Student: The target is a glyoxalase from a Flavobacteriales bacterium: MNDRTSSILAIRPKINNIDSNIDSKEIESFQNKVLRPLLKFQNDLLLQIFTDYINQYKGKFYKLSRQEKLGYIHYALLKNQRLRSMILGTIVGLFTIEDYSFYRLNKSSLNKRIITMTTERIQVQSNYFSDNSRK

The starting design is a 71-residue minibinder: QEEEEEKKESLKAFIDLLIEIQAANNPDMSPSEVLKEVLRFVKKYFGKSGFSGGSFSLLEDFSFESFDFFQ

The predicted pose of the binder on its target:
Amino acid sequence: MNDRTSSILAIRPKINNIDSNIDSKEIESFQNKVLRPLLKFQNDLLLQIFTDYINQYKGKFYKLSRQEKLGYIHYALLKNQRLRSMILGTIVGLFTIEDYSFYRLNKSSLNKRIITMTTERIQVQSNYFSDNSRK
Amino acid sequence: QEEEEEKKESLKAFIDLLIEIQAANNPDMSPSEVLKEVLRFVKKYFGKSGFSGGSFSLLEDFSFESFDFFQ
């Protein structure tokens, strides 16, 4: 019989090469043990959320150069509070209650890390948004 | 010369998209302030802080009246 905590922990992908020599700061440990697995787990959903966002400006995003697309992704996640709140919800919603207890004491720092890591993850996968000729 | 104009038009289209984001999420910000924030980001993100005599190049030609969003 699985409870929520067991189920949440079971879905997290194993992240290889966690360096035990990394600074023992609690925030960095939480990032590596909680945030990275959840961002990896939610990868396809995060891409879809961002796709829905850019589709409200149909055609304009896809006409941007590669570098402009990266800049747009960065700026959108930096400035759009509604988009950020949705992204934060998709990650925080998969926290255990213990994770949330730590998170709420460090919200400002961890929210910034979640958004920065999401931005970088979407930017690295910018080919997902190249053009729609494959659809 | 024609390359310069194409580059300016492409850059203007990109900036217009960023203006839309900035303005929609900061409705009390004036058009001049919106453009100022967007241009600050563009300069930082593209690393055009290089001082090679182009410091007032394509970006210096823009005022908020240059963009359809503010019309």

Where do they meet?

Tutor: The binder's first two helices cover a largely helical patch, where target Tyr57, Leu64, Gly71, Tyr72 and Tyr75 offer nonpolar surface among the charged Lys60, Glu68 and Lys79. All structures and outcomes here are computed predictions, with nothing measured in a lab.

Student: What does the first step, p.Leu11Ile + p.Glu20Trp, do to the binder?

Tutor: It is predicted to be harmless but no better, so the starting design stays. In the first helix, Ile11 loses leucine's faint contact with target Glu68, while Trp20 rests against target Tyr57 as glutamate does. The larger ring apparently adds little.

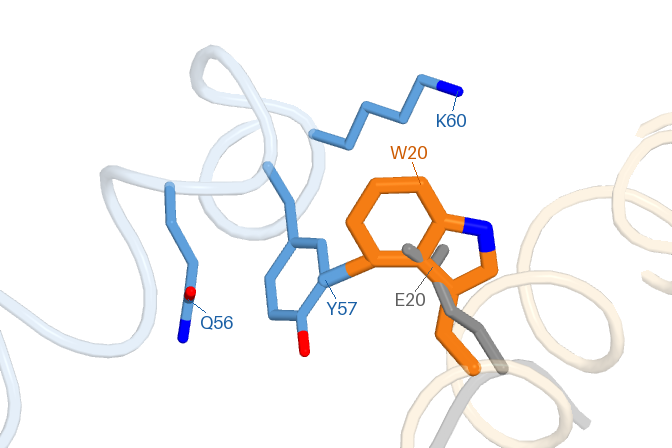
Here p.Glu20Trp is shown with the old side chain gray, the new one orange, and target Gln56, Tyr57 and Lys60 blue. Dashes in these pictures mark polar contacts in a single prediction; the description keeps to bonds found in a majority of the models.

Student: And p.Phe14Trp + p.Leu17Ile + p.Glu20Ser?

Tutor: Predicted binding is far weaker, and the binder cannot be placed reliably. Its original Phe14 fits among target Leu64, Glu68, Gly71 and Tyr72, with binder Leu17 alongside. Tryptophan may be too bulky there, though any of the three changes could be responsible.

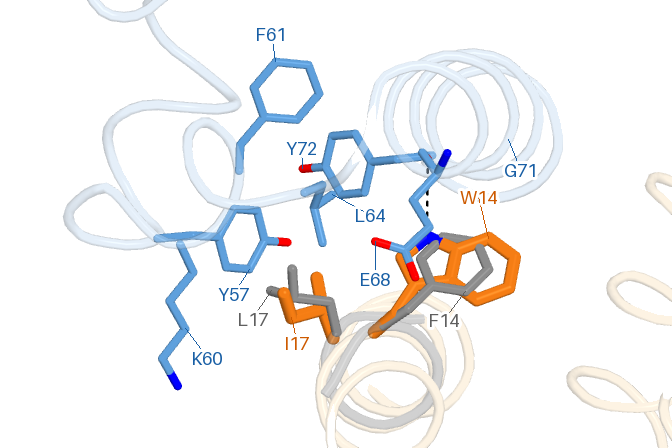
The changes p.Phe14Trp + p.Leu17Ile appear near target Tyr57, Leu64, Glu68 and Tyr72.

Student: What about p.Ser10Tyr + p.Gln22Asn?

Tutor: It comes out behind in the prediction. Binder Tyr10 only grazes target Glu68, where serine makes a hydrogen bond. Binder Asn22, a carbon shorter than glutamine, still hydrogen-bonds to target Tyr75 but no longer reaches Lys79. Either loss could matter.

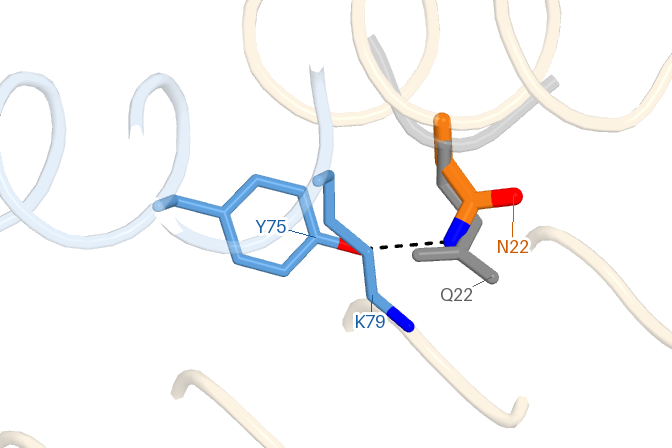
The change p.Gln22Asn is shown beside target Tyr75 and Lys79.

Student: How does p.Ser10Gly + p.Asn25His + p.Phe41Leu fare?

Tutor: The modelled interface deteriorates sharply, leaving no dependable arrangement. Phe41, in the binder's second helix, normally covers target Gly71, His74 and Tyr75. Glycine leaves backbone exposed for a flat ring to lie on, and leucine may cover it poorly. Binder Gly10 could also loosen its helix.

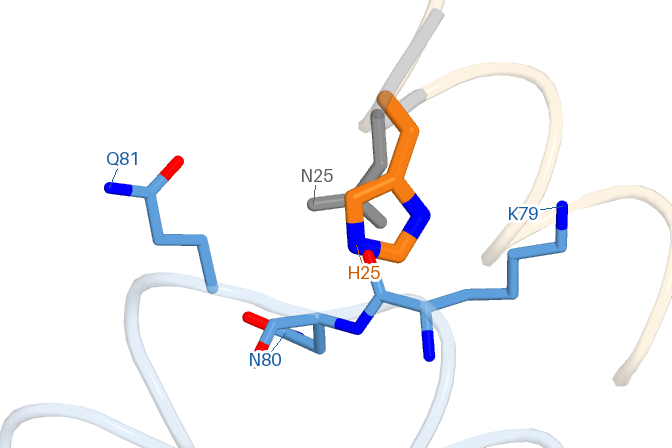
Target Lys79, Asn80 and Gln81 are drawn around p.Asn25His.

Student: What happens with p.Leu17Tyr + p.Leu18Ile?

Tutor: The pair is predicted to be very harmful, and the new contacts are uncertain. Both original leucines lean on target Tyr72 from the first helix. A large tyrosine could crowd that spot, and isoleucine, branching nearer the backbone, could fit it differently.

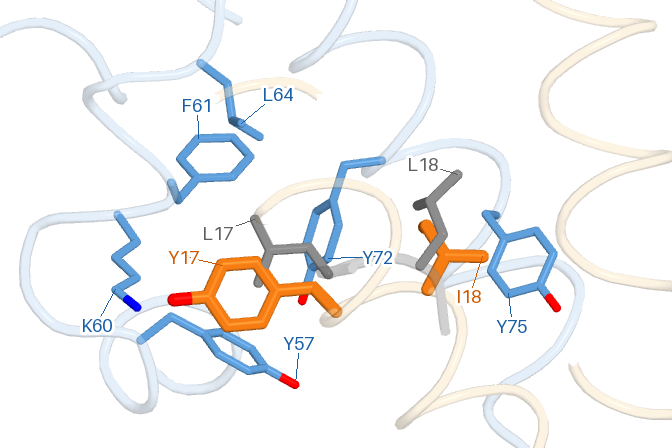
This view shows p.Leu17Tyr + p.Leu18Ile with target Tyr57, Leu64, Tyr72 and Tyr75.

Student: And p.Leu11Ile + p.Asn25Gly + p.Val38Phe?

Tutor: This step falls far behind in the prediction, with no settled placement. Binder Val38 sits against target Tyr75, where a phenyl ring may lack room. Glycine also removes the side chain that meets target Lys79 and Asn80.

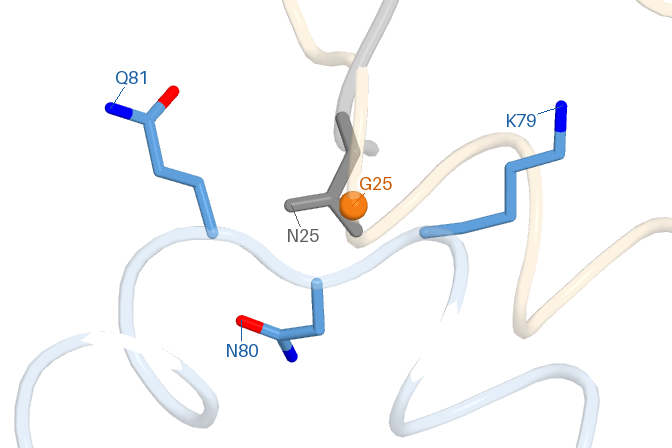
The p.Asn25Gly variant is overlaid on the earlier pose, near target Lys79, Asn80 and Gln81.

Student: What of p.Glu20Trp + p.Phe41Ile?

Tutor: Predicted binding is much weaker, and the docking is unreliable. Since Trp20 is tolerated in the first step, suspicion falls on Ile41, which probably cannot replace a broad ring against target His74 and Tyr75.

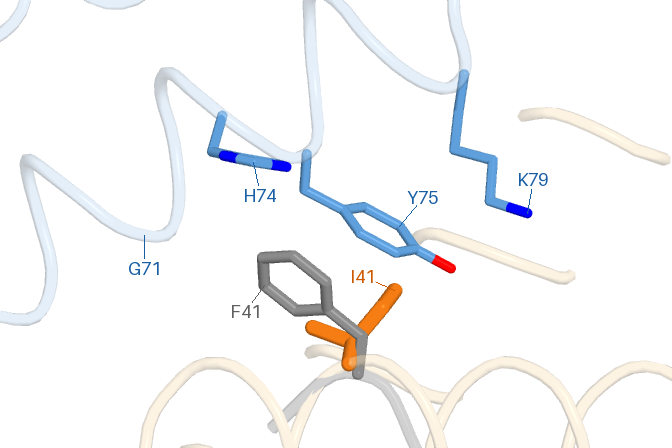
Laid onto the earlier pose, p.Phe41Ile appears with target Gly71, His74 and Tyr75.

Student: How about p.Leu17Asp + p.Asn25Phe + p.Phe46Ser?

Tutor: The modelled interface deteriorates badly, and no new contacts can be trusted. Aspartate would put a charge beside target Leu64 and Tyr72, where shedding water is likely costly. Serine also removes the ring resting on target Gln67 and Glu68.

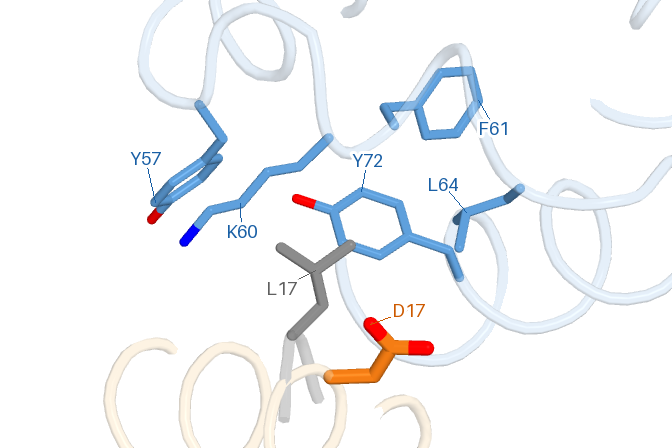
The change p.Leu17Asp is superimposed on the earlier pose, among target Tyr57, Lys60, Leu64 and Tyr72.

Student: And p.Phe14Ala + p.Asp16Lys + p.Asn25Ser?

Tutor: Together they are predicted to be very harmful, leaving the binder's position unresolved. Alanine strips away the ring at 14. Binder Asp16 has no steady partner, but a lysine there might repel nearby target Lys60.

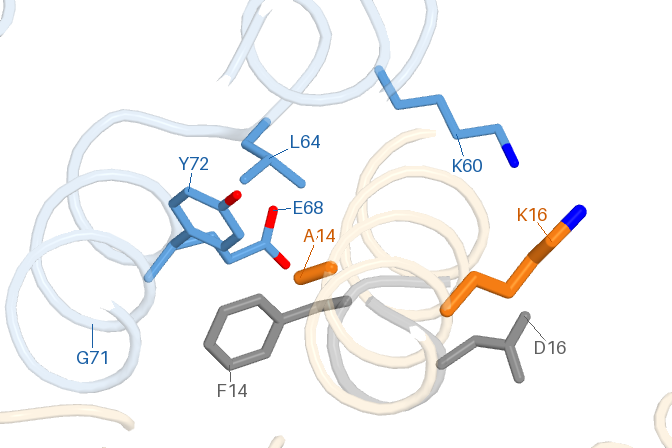
Target Lys60, Leu64, Glu68 and Tyr72 accompany p.Phe14Ala + p.Asp16Lys.

Student: What does p.Leu11Ile + p.Leu18Phe + p.Phe41Met give?

Tutor: Far weaker predicted binding, without a credible complex. Binder Leu18 and Phe41 both touch target Tyr75, so enlarging one while making the other flexible may spoil the fit around that ring.

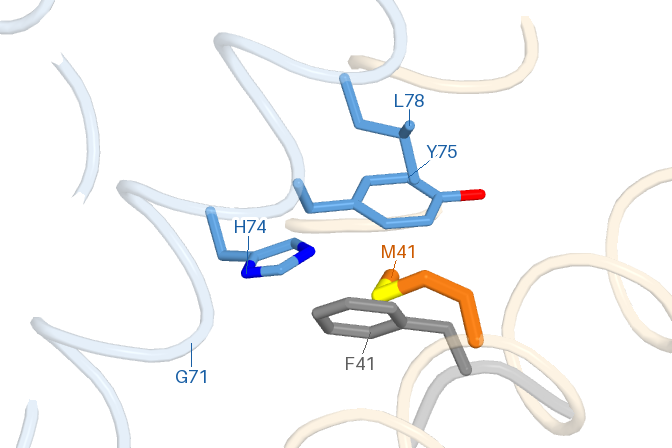
Overlaid on the earlier pose, p.Phe41Met is shown with target Gly71, His74, Tyr75 and Leu78.

Student: And p.Asn25Ser + p.Phe51Gly + p.Ser63Arg?

Tutor: The modelled interface improves, making this the best design so far. Binder Ser25 hydrogen-bonds to the backbone of target Lys79, where asparagine simply rests against Lys79 and Asn80. The binder shifts: its Glu20 gains a salt bridge to target Lys60, its Ser49 bonds to target Gln67, and its Tyr45 leaves target His74. A short hydroxyl plausibly suits that backbone, but Ser25 also occurs in an earlier losing step. Gly51 in a loop and Arg63 in the third helix make no steady target contact, yet could contribute indirectly.

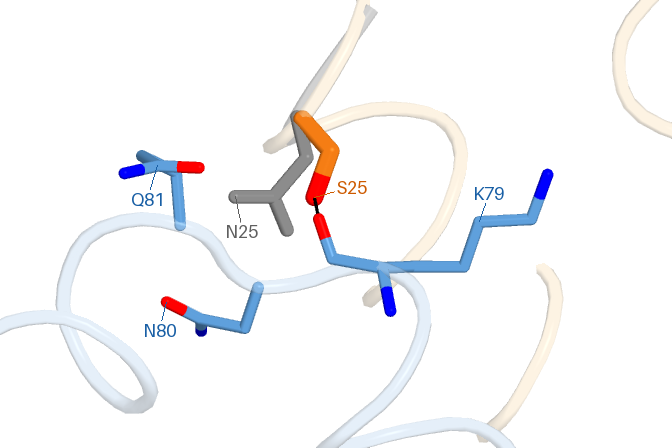
The change p.Asn25Ser is drawn beside target Lys79, Asn80 and Gln81.

Student: From that design, what does p.Leu11Lys + p.Leu18Met + p.Ile21Phe do?

Tutor: It comes out far behind in the prediction, with no clear docking. Binder Ile21 nestles among target Tyr72, Tyr75, Ala76 and Lys79, a space phenylalanine may overfill. Methionine could also disturb the neighbouring fit of binder Leu18.

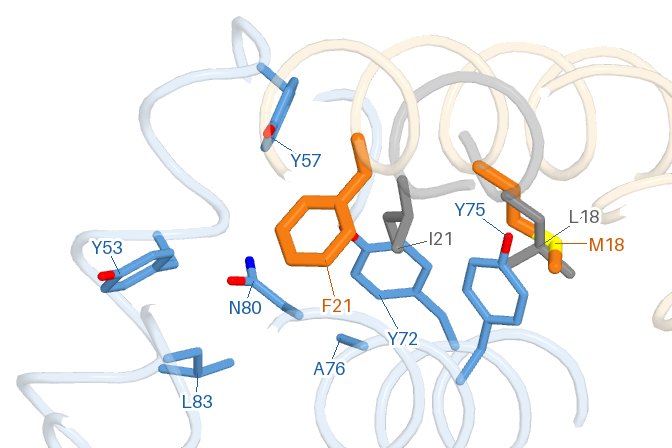
Here p.Leu18Met + p.Ile21Phe appears among target Tyr53, Tyr72, Tyr75 and Ala76.

Student: What about p.Ile21Met + p.Val38Ile?

Tutor: Predicted binding is much weaker, and the placement is doubtful. Both original residues border target Tyr75, though binder Val38 now only brushes it. The replacements remain hydrophobic, suggesting that shape matters here too.

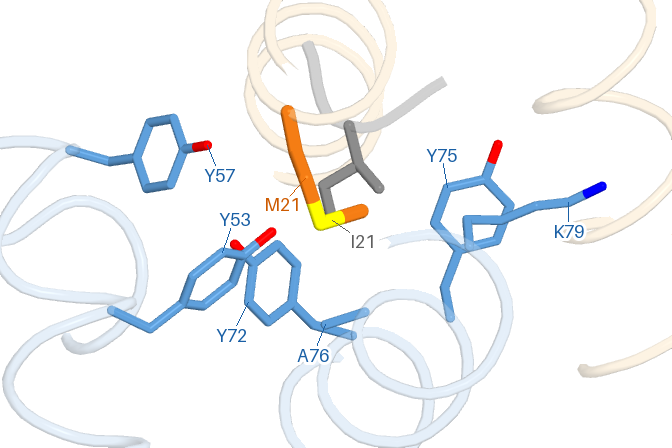
The change p.Ile21Met is shown with target Tyr72, Tyr75, Ala76 and Lys79.

Student: And p.Leu17Ala + p.Tyr45Phe?

Tutor: The pair is predicted to be helpful and is carried forward. Binder Ala17 keeps only target Tyr72 of leucine's partners. In the second helix, Phe45 gives up a hydrogen bond to the backbone of target Gly71 but lies against Gln67, Leu70 and Gly71. As the binder shifts, its Glu20 settles against target Lys60, its Ala24 meets target Tyr57, and its Glu37 forms a salt bridge with target Lys79. Binder Leu11 and Ser49 lose hydrogen bonds, and Phe14 leaves target Tyr72. Smaller side chains may let the helices seat better, though neither change is isolated.

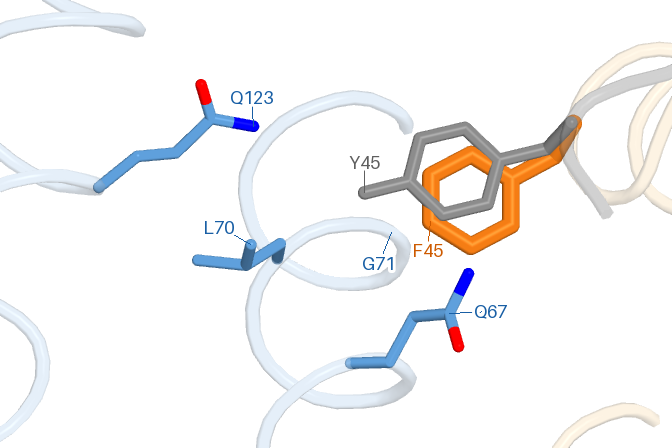
Target Gln67, Leu70, Gly71 and Gln123 are drawn around p.Tyr45Phe.

Student: How does p.Ser10Arg + p.Glu20Asp + p.Ala24Asp fare?

Tutor: Predicted binding is stronger, and this becomes the best design so far. With another shift, binder Asp24 replaces alanine's simple contact with a hydrogen bond to target Tyr57 and a salt bridge to target Arg82. Binder Asp20 keeps the bridge to target Lys60, while Arg10 loses serine's hydrogen bond and merely skims target Ser65 and Glu68. The new charge pair is a plausible cause, but the three changes come together.

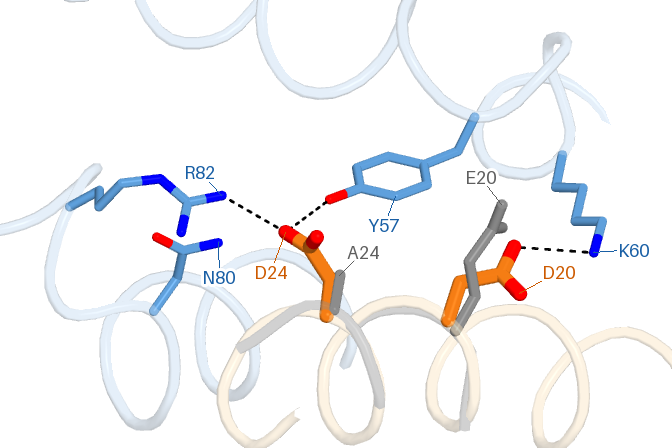
The changes p.Glu20Asp + p.Ala24Asp appear with target Tyr57, Lys60, Asn80 and Arg82.

Student: What follows from p.Phe14Ala + p.Leu58Ile?

Tutor: The modelled interface deteriorates greatly. Binder Ala14 retains target Glu68 but loses Leu64 and Gly71, and binder Phe45 slides from target Gln67 toward His74. Position 58, in the third helix, has no steady target contact, so the missing ring is the likelier cause.

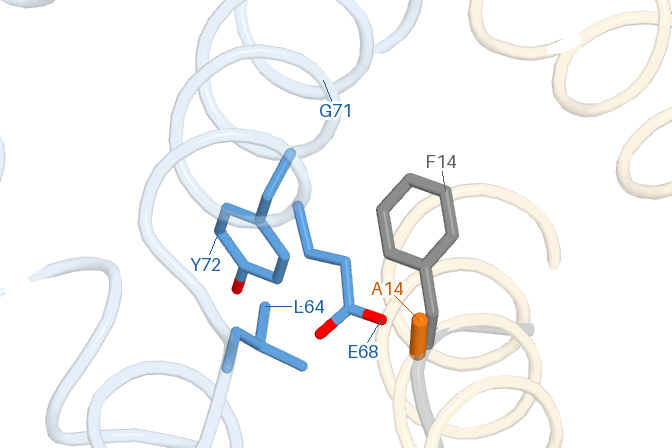
The change p.Phe14Ala is shown with target Leu64, Glu68, Gly71 and Tyr72.

Student: And p.Phe14Ala + p.Met29Leu + p.Ser49Asn?

Tutor: It comes out behind in the prediction. The binder docks differently, with its Ala14 against target Glu120 and its loop residue 29 still lacking a steady partner. Binder Asn49 hydrogen-bonds to target Gln67, apparently too little to compensate.

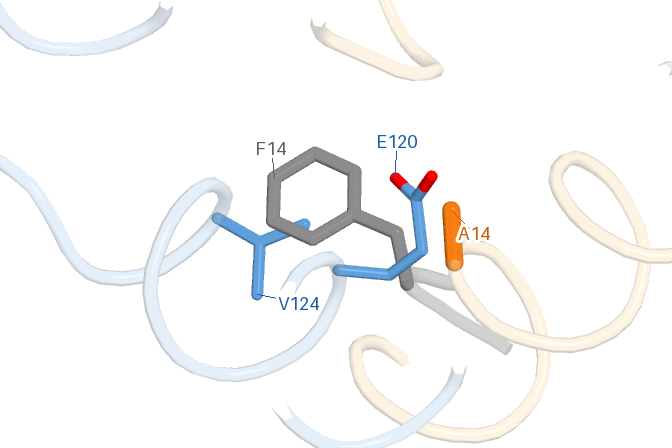
With the old binder laid onto the new pose, p.Phe14Ala appears near target Glu120 and Val124.

Student: What about p.Phe14Ala + p.Asp20Glu + p.Ser49Asn?

Tutor: Predicted binding is far weaker. Binder Glu20 preserves the bridge to target Lys60, and Asn49, like serine, hardly reaches target Gln67. The binder shifts, its Phe45 leaves that glutamine, and Ala14 touches only target Glu68. Again the lost ring is the main suspect.

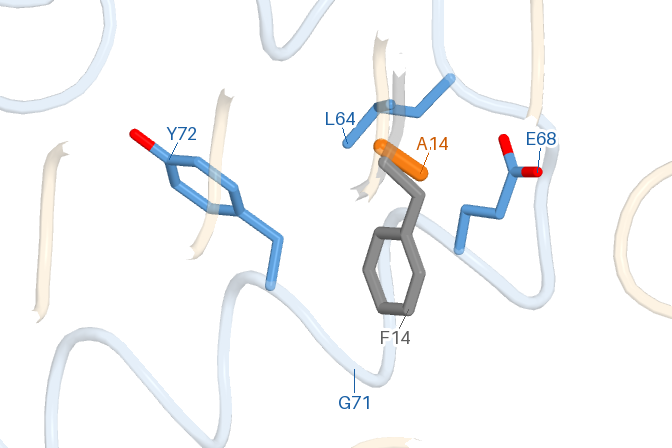
Target Leu64, Glu68, Gly71 and Tyr72 are drawn beside p.Phe14Ala.

Student: Which design is best overall?

Tutor: The one carrying p.Ser10Arg + p.Leu17Ala + p.Glu20Asp + p.Ala24Asp + p.Asn25Ser + p.Tyr45Phe + p.Phe51Gly + p.Ser63Arg. It has a confidently modelled interface and comes out far ahead of the start in the prediction: QEEEEEKKERLKAFIDALIDIQADSNPDMSPSEVLKEVLRFVKKFFGKSGGSGGSFSLLEDFRFESFDFFQ

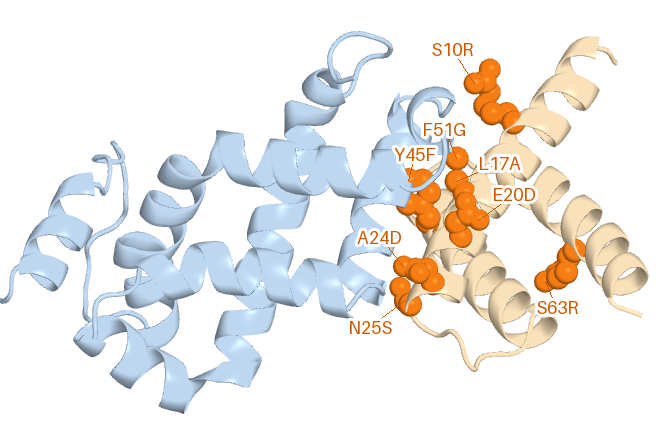
The whole final complex shows the target pale blue, the binder pale orange, and side chains differing from the start as orange spheres.

Student: So what does this target want from a binder?

Tutor: The predictions favor a closely fitted nonpolar core: binder Phe14 over target Leu64 and Gly71, binder Leu18 and Ile21 against target Tyr72 and Tyr75, and binder Val38, Phe41 and Phe45 along the same target helix. A small Ala17 fits alongside them.

Around that core, they favor acids facing the target's positive charges: binder Asp16 and Asp20 at Lys60, Asp24 at Arg82, and Glu37 at Lys79. Binder Gln22 and Ser25 add hydrogen bonds to target Tyr75 and the Lys79 backbone.

Because the changes come in groups, advice on single positions is inference. Still, the predictions argue against replacing the binder's rings at 14 and 41, reshaping 18, 21 or 38, or putting a large ring or an acid at 17.